The target is a bacterial putative toxin-antitoxin system toxin component of the PIN family.

Target sequence: MISAVLDTNVLASGTVSSYNPPSQILDAWRLGQFELITSEHIINELYRTFQKPYFQNHISADDMISFIDLLQNESTITPITTKVSGVAVHPEDDIILATAVSAKADYLVTGDVRLLQKVGSTFREVKLVNPIDFLKILKQQT

Starting minibinder sequence: RRPRTLEEEYELAVAEVRRRVGGDPDLAAAYLRQAAAYFELFAEEGEAEGFEALFLLDYFDDPDQ

Modelled complex:
Amino acid sequence: MISAVLDTNVLASGTVSSYNPPSQILDAWRLGQFELITSEHIINELYRTFQKPYFQNHISADDMISFIDLLQNESTITPITTKVSGVAVHPEDDIILATAVSAKADYLVTGDVRLLQKVGSTFREVKLVNPIDFLKILKQQT
Amino acid sequence: RRPRTLEEEYELAVAEVRRRVGGDPDLAAAYLRQAAAYFELFAEEGEAEGFEALFLLDYFDDPDQ
Repeated sequence: MISAVLDTNVLASGTVSSYNPPSQILDAWRLGQFELITSEHIINELYRTFQKPYFQNHISADDMISFIDLLQNESTITPITTKVSGVAVHPEDDIILATAVSAKADYLVTGDVRLLQKVGSTFREVKLVNPIDFLKILKQQT
Repeated sequence: RRPRTLEEEYELAVAEVRRRVGGDPDLAAAYLRQAAAYFELFAEEGEAEGFEALFLLDYFDDPDQ
């Protein structure tokens, strides 16, 4: 089974609409099409992201709580055992890379063009892909 | 105060890409390619609401309100 870390914005954006690539990825996860790997760092960052005005205006507090509970109960939460420093454009993204490396995830899914350009398509055997390309990968599974 | 069309939302997203990264043509082209793919997905679904904000969230980390 394909395993993937979703960056924080992919998780958050997936809760807002039913038709963007992140929401289709979350639907695929709910259908058991891939193993979602995350970390307490990403979950804490997601909680902070949900406090932004856009999310406060588009999803209820109950739905935010339910989604975080779903991640905590139905995803693979990995400890971060590998240090990554100075690789990403933003230091916070080094910890997302460290999550993927520590769990030996197949993919890291991110829409961040700067991260993808700086790091390239592979980091320590983790494949970096944008959300649209990850959906294509999932649809190609037999 | 009518809702924006998908084309109006797309043009706002393109303008914001150019404002944020237009000084780097290769980076801007990469973002604009993703905006075009995002537009096609919204058009197939018949949706327009929130296109610019969701695009900026997905590709720039921080949607404006």

All structures and binding outcomes here are computational predictions, not measurements.

## Trial 1: F42P

The binder's F42, in helix 2, rests against the target's Y19 and N20. What does F42P do? The variant is predicted to bind more weakly and cannot be placed reliably on the target. Proline removes the aromatic ring and may also distort the helix.

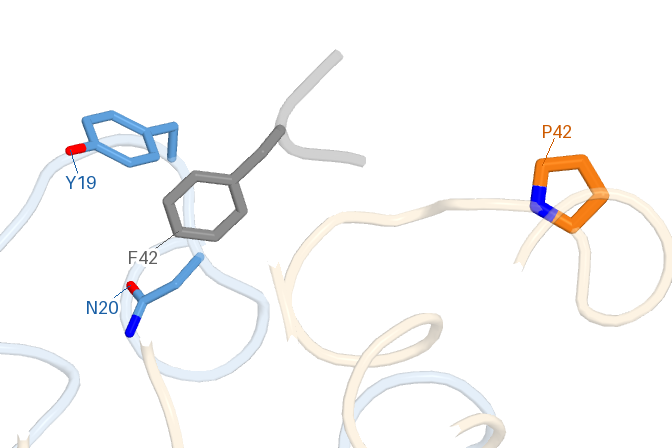
F42P, overlaid on the earlier pose, with the old side chain gray, the new one orange, and target Y19 and N20 blue. Each close-up shows one of several predicted models, with close polar atoms joined by dashes; only those that persist from model to model count as bonds in the text.

## Trial 2: F42L

Leucine is hydrophobic and comfortable in helices, so how does F42L fare against the same target pair? It is computed to be unfavorable, again without a dependable pose. Together, the two replacements suggest that the aromatic ring itself matters.

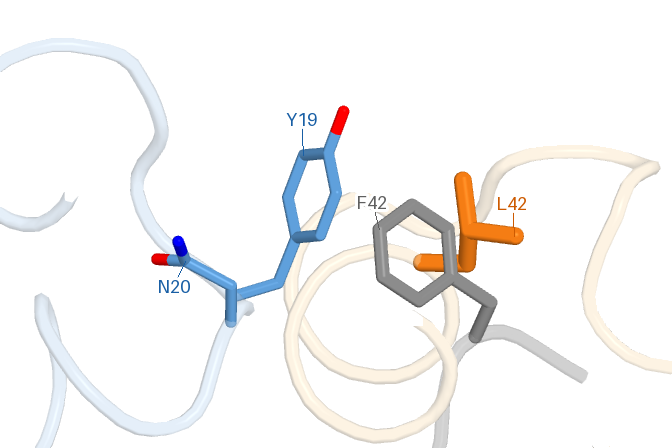
F42L, overlaid on the earlier pose, beside target Y19 and N20.

## Trial 3: Q34F

In helix 2, the binder's Q34 hydrogen-bonds to target N130. What follows from Q34F? Binding is predicted to be weaker, and the binder's placement is uncertain. Phenylalanine cannot supply that hydrogen bond, which is a plausible cause.

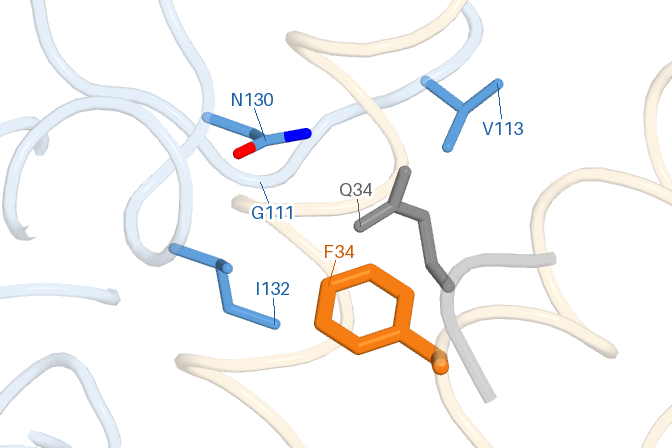
Q34F, overlaid on the earlier pose, near target V113, N130 and I132.

## Trial 4: L41R

Further along helix 2, L41 lies against target P21. How does L41R compare? This replacement is computed to be unfavorable, and no trustworthy pose emerges. A charged side chain probably suits proline's nonpolar ring poorly. The starting sequence remains the best design so far.

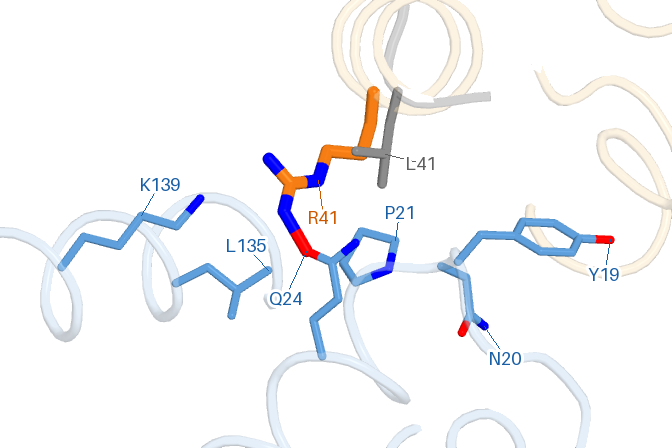
L41R near target P21, Q24, L135 and K139.

## Trial 5: L41F and D58V

While binder L41 touches target P21, D58 in helix 3 hydrogen-bonds to target S13 and touches P22. What if L41F and D58V come together? The variant is predicted to bind far more tightly, and both replacements are carried forward.

F41 reaches target N20, P21, Q24, I132 and L135. V58 gives up the hydrogen bond and sits against target P22 and P131. The ring's broad reach may explain the gain, though this trial cannot separate the replacements.

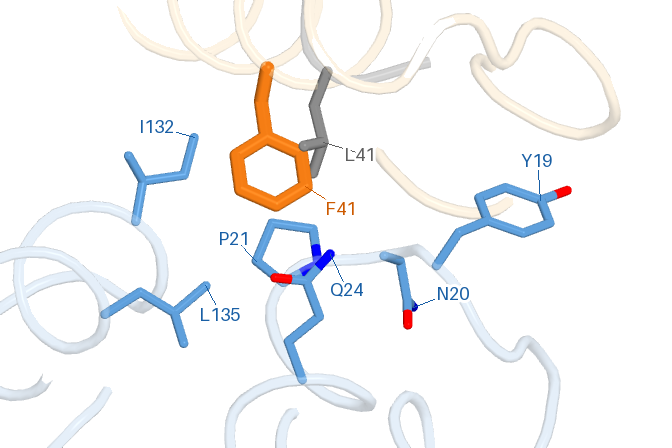
L41F among target N20, P21, Q24, I132 and L135.

## Trial 6: L27I and Y31F

In helix 2, L27 meets target R114 and Y31 meets target V113. What comes of L27I with Y31F? The pair is predicted to bind more weakly than the best design so far. F31 keeps its contact, but I27 only grazes target R114 and Q117. Looser packing or the missing hydroxyl could be responsible, even though binder D61 no longer sits near the like-charged target D112.

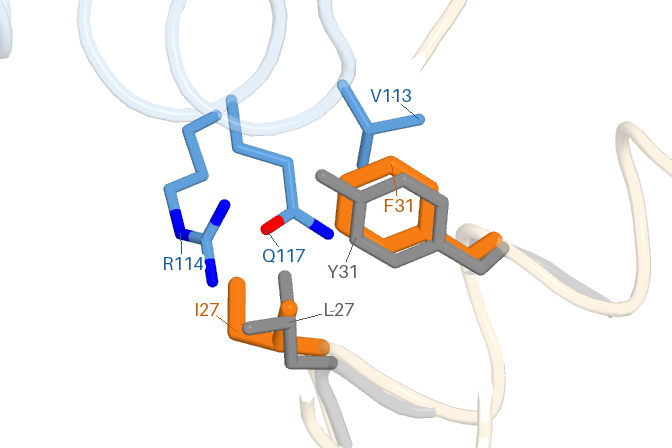
L27I and Y31F beside target V113, R114 and Q117.

## Trial 7: Q34L and A37Y

Binder Q34 hydrogen-bonds to target N130, and A37, a turn away, just brushes target I132. How do Q34L and A37Y fare? They are computed to be strongly unfavorable, leaving no reliable pose. Leucine cannot form the hydrogen bond and tyrosine may crowd the interface, so either could contribute.

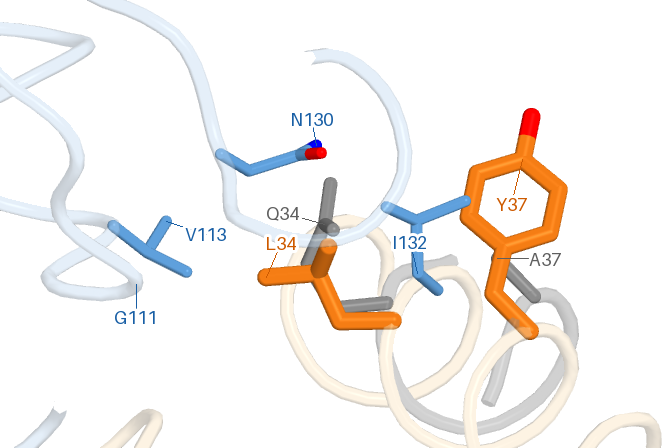
Q34L and A37Y near target N130 and I132.

## Trial 8: V58T and Y59I

In helix 3, V58 contacts target P22 and P131, and Y59 covers target G111. What happens with V58T and Y59I? Predicted binding is about the same, and neither is kept.

T58 hydrogen-bonds to target S13, and I59 still covers G111. Binder Y38 and L54 gain contacts with target I132 and N20, respectively. These additions may offset the loss of valine's packing.

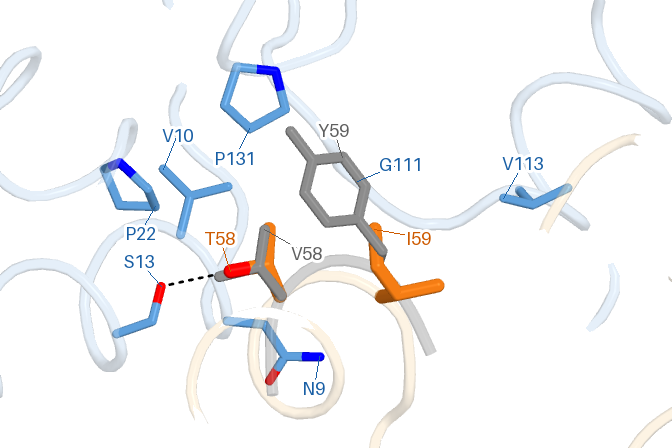
V58T and Y59I with target S13, P22, G111 and P131.

## Trial 9: E45V and D61G

In the best design so far, E45 in helix 2 hydrogen-bonds to target Q24. The binder's loop residue D61 hydrogen-bonds to target H90 and lies near target D93 and D112. What do E45V and D61G do? The variant is predicted to bind more tightly, so both are carried forward.

V45 only skims target Y19 and Q24, and G61 scarcely reaches target N9. With so little new contact, relief of repulsion between acidic side chains is a reasonable explanation, although neither replacement is tested alone.

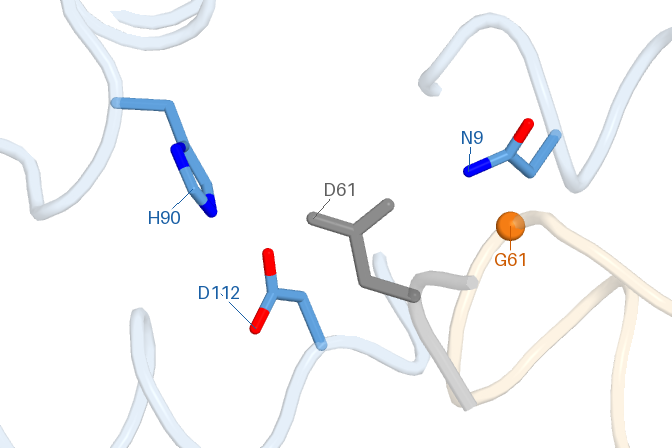
D61G near target N9, H90 and D112.

## Trial 10: D26E

Early in helix 2, D26 lightly touches target Q117. Does D26E change anything? Predicted binding is essentially unchanged, and D26 stays. Glutamate offers the same charge and the same glancing contact, which probably accounts for this.

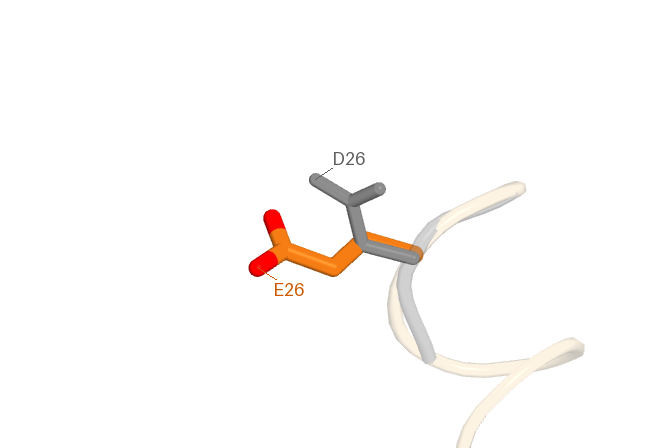
D26E, with no target residue close enough to draw.

## Trial 11: L27E and F41T

Binder L27 leans on target R114, while F41 spans the target patch around P21 and I132. What is the effect of L27E with F41T? The pair is computed to be highly unfavorable, and its pose is unresolved. Threonine is probably too small to cover that patch, and glutamate may sacrifice leucine's packing despite the nearby positive charge.

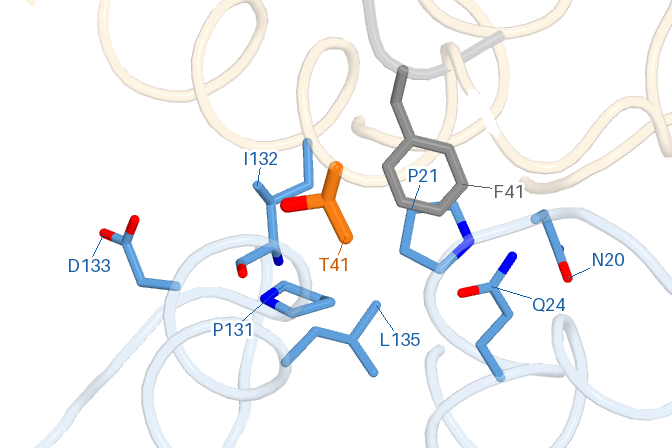
F41T, overlaid on the earlier pose, among target P21, Q24, I132 and L135.

## Trial 12: V58D

Binder V58 sits against target P22 and P131. What happens when V58D restores the starting residue? The variant is predicted to bind more tightly and becomes the best design so far.

D58 still touches target P22, hydrogen-bonds to S13 and N20, and makes a backbone hydrogen bond with N9. Binder L57 also gains a backbone bond with N9, and binder L54 meets target Y19. This polar site appears to prefer aspartate, which suggests that L41F drives the gain in trial 5.

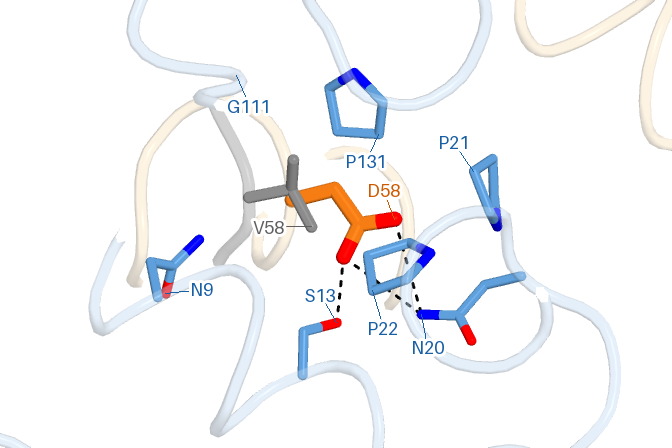
V58D among target N9, S13, N20 and P22.

## Trial 13: E47L and P63L

In the binder's loops, E47 rests on target Y19 and P63 on target Y54. How does E47L with P63L compare? This combination is computed to be unfavorable. Both leucines keep those partners, but binder F42 loses touch with target N20. Altered loop shape might be involved, though the contacts say little more.

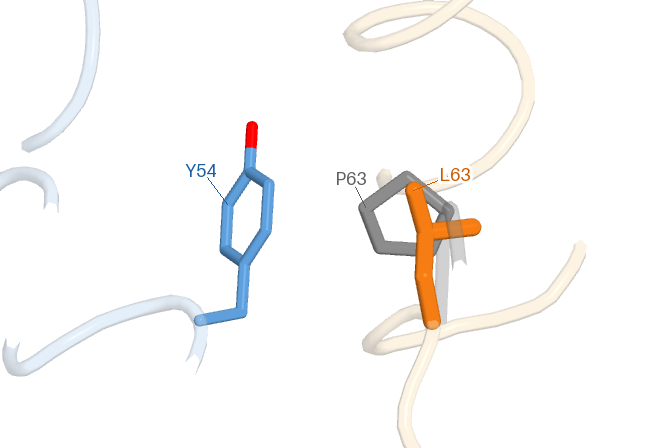
P63L beside target Y54.

## Trial 14: V21I and F42S

V21 in the binder's helix 1 grazes target R114, and F42 lies against target Y19 and N20. What do V21I and F42S bring? The variant is predicted to bind far more weakly. I21 keeps the same faint contact, whereas S42 hardly reaches Y19. Loss of the ring is the likelier cause, in line with trials 1 and 2.

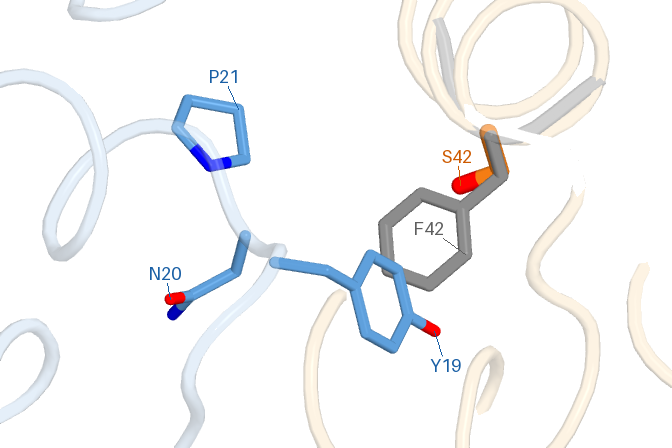
F42S near target Y19, N20 and P21.

## Trial 15: Y38I and E47S

Y38 in helix 2 presses on target P21, and binder E47 on target Y19. Where do Y38I and E47S lead? They are computed to be strongly unfavorable.

S47 keeps its partner, but I38 leaves P21 and only brushes target I132. Binder F41 loses target Q24, F42 shifts from target Y19 toward P21, and the backbone bond of binder E49 moves from target Y19 to S17. The interface seems to slip, perhaps for want of the tyrosine ring, though neither replacement is isolated.

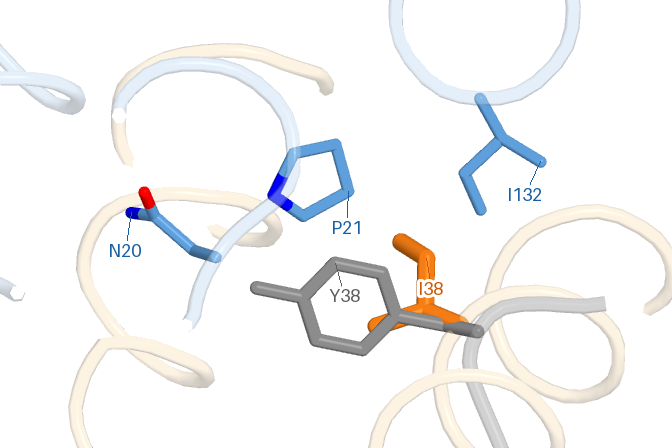
Y38I near target N20, P21 and I132.

## Trial 16: D26E and G50P

Binder D26 skims target Q117, while G50, in the loop before helix 3, has no lasting target contact. What results from D26E with G50P? Binding is predicted to be much weaker, yet neither position changes its contacts. Since D26E alone makes little difference in trial 10, G50P is the likely cause, possibly because proline restricts a backbone shape that glycine allows.

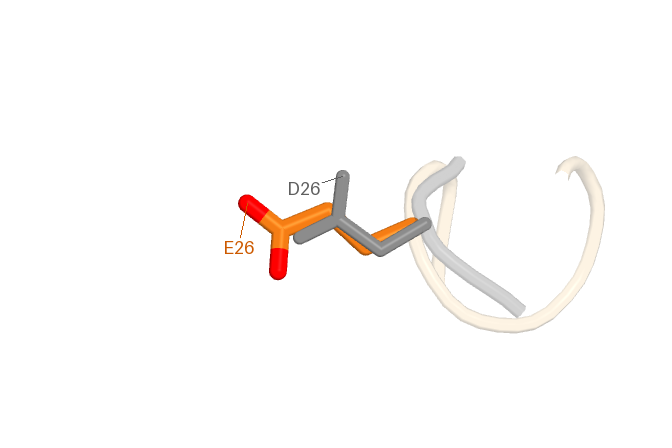
D26E, with no target residue near enough to show.

## Trial 17: L57F

In helix 3, L57 nestles among target S13, V16, Y54 and F55, with a backbone hydrogen bond to N9. How does L57F fare? It is predicted to bind far more weakly.

F57 touches target N9, A12, S13 and F55, but loses V16, Y54 and the hydrogen bond. Binder L54 and P63 also part from target Y19 and Y54, respectively. The rigid ring probably fits this site poorly and displaces its neighbors.

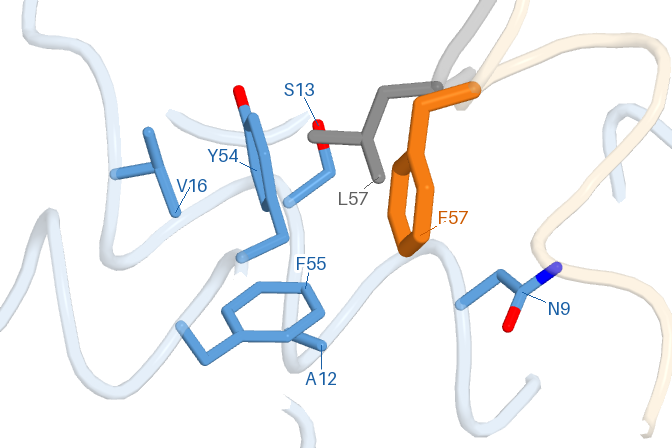
L57F among target N9, A12, S13, V16, Y54 and F55.

## Trial 18: L27V and A37Y

Binder L27 contacts target R114, and A37 just reaches target I132. What about L27V with A37Y? The pair is computed to be highly unfavorable. V27 still meets R114 and Y37 only grazes I132, so the contacts do not explain the result. A37Y also appears in trial 7, which casts suspicion on its bulk without proving the point.

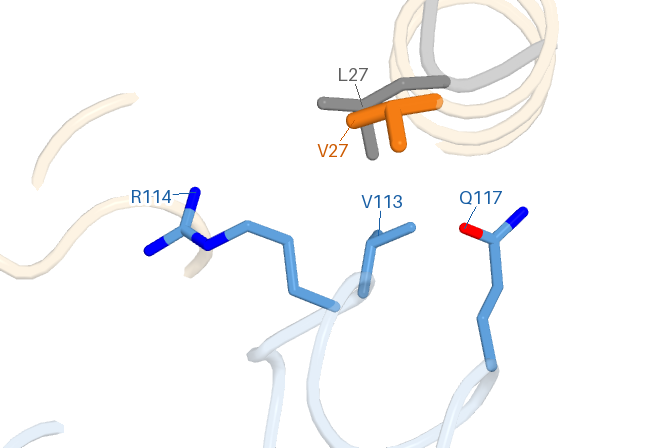
L27V beside target V113, R114 and Q117.

## What the target wants

The best design overall comes from trial 12. It carries L41F, E45V and D61G and is predicted to bind far more tightly than the start, with a confidently modelled interface.

Final sequence: RRPRTLEEEYELAVAEVRRRVGGDPDLAAAYLRQAAAYFEFFAEVGEAEGFEALFLLDYFGDPDQ

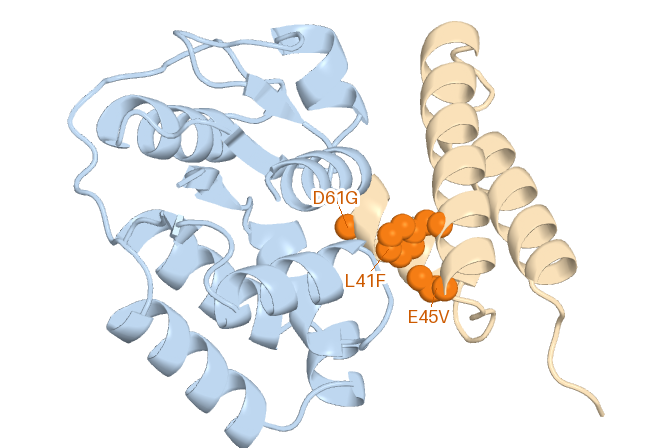
The final complex, with the target pale blue, the binder pale orange, and side chains that differ from the start as orange spheres.

On the binder's helix 2, the predictions favor aromatic rings at 38, 41 and 42 over target Y19, N20 and P21, with F41 extending to target I132 and L135. They also favor keeping glutamine at 34 to bond with target N130, and leucine at 27 against target R114. On helix 3, they favor leucine at 57 and aspartate at 58, the latter facing the target's polar N9, S13 and N20.

The predictions argue against arginine at binder position 41, losing the ring at 42, or adding one at 57. More tentatively, because the evidence comes from paired replacements, they favor a small residue at 37, glycine over proline at 50, and no negative charge at 61 beside target D93 and D112.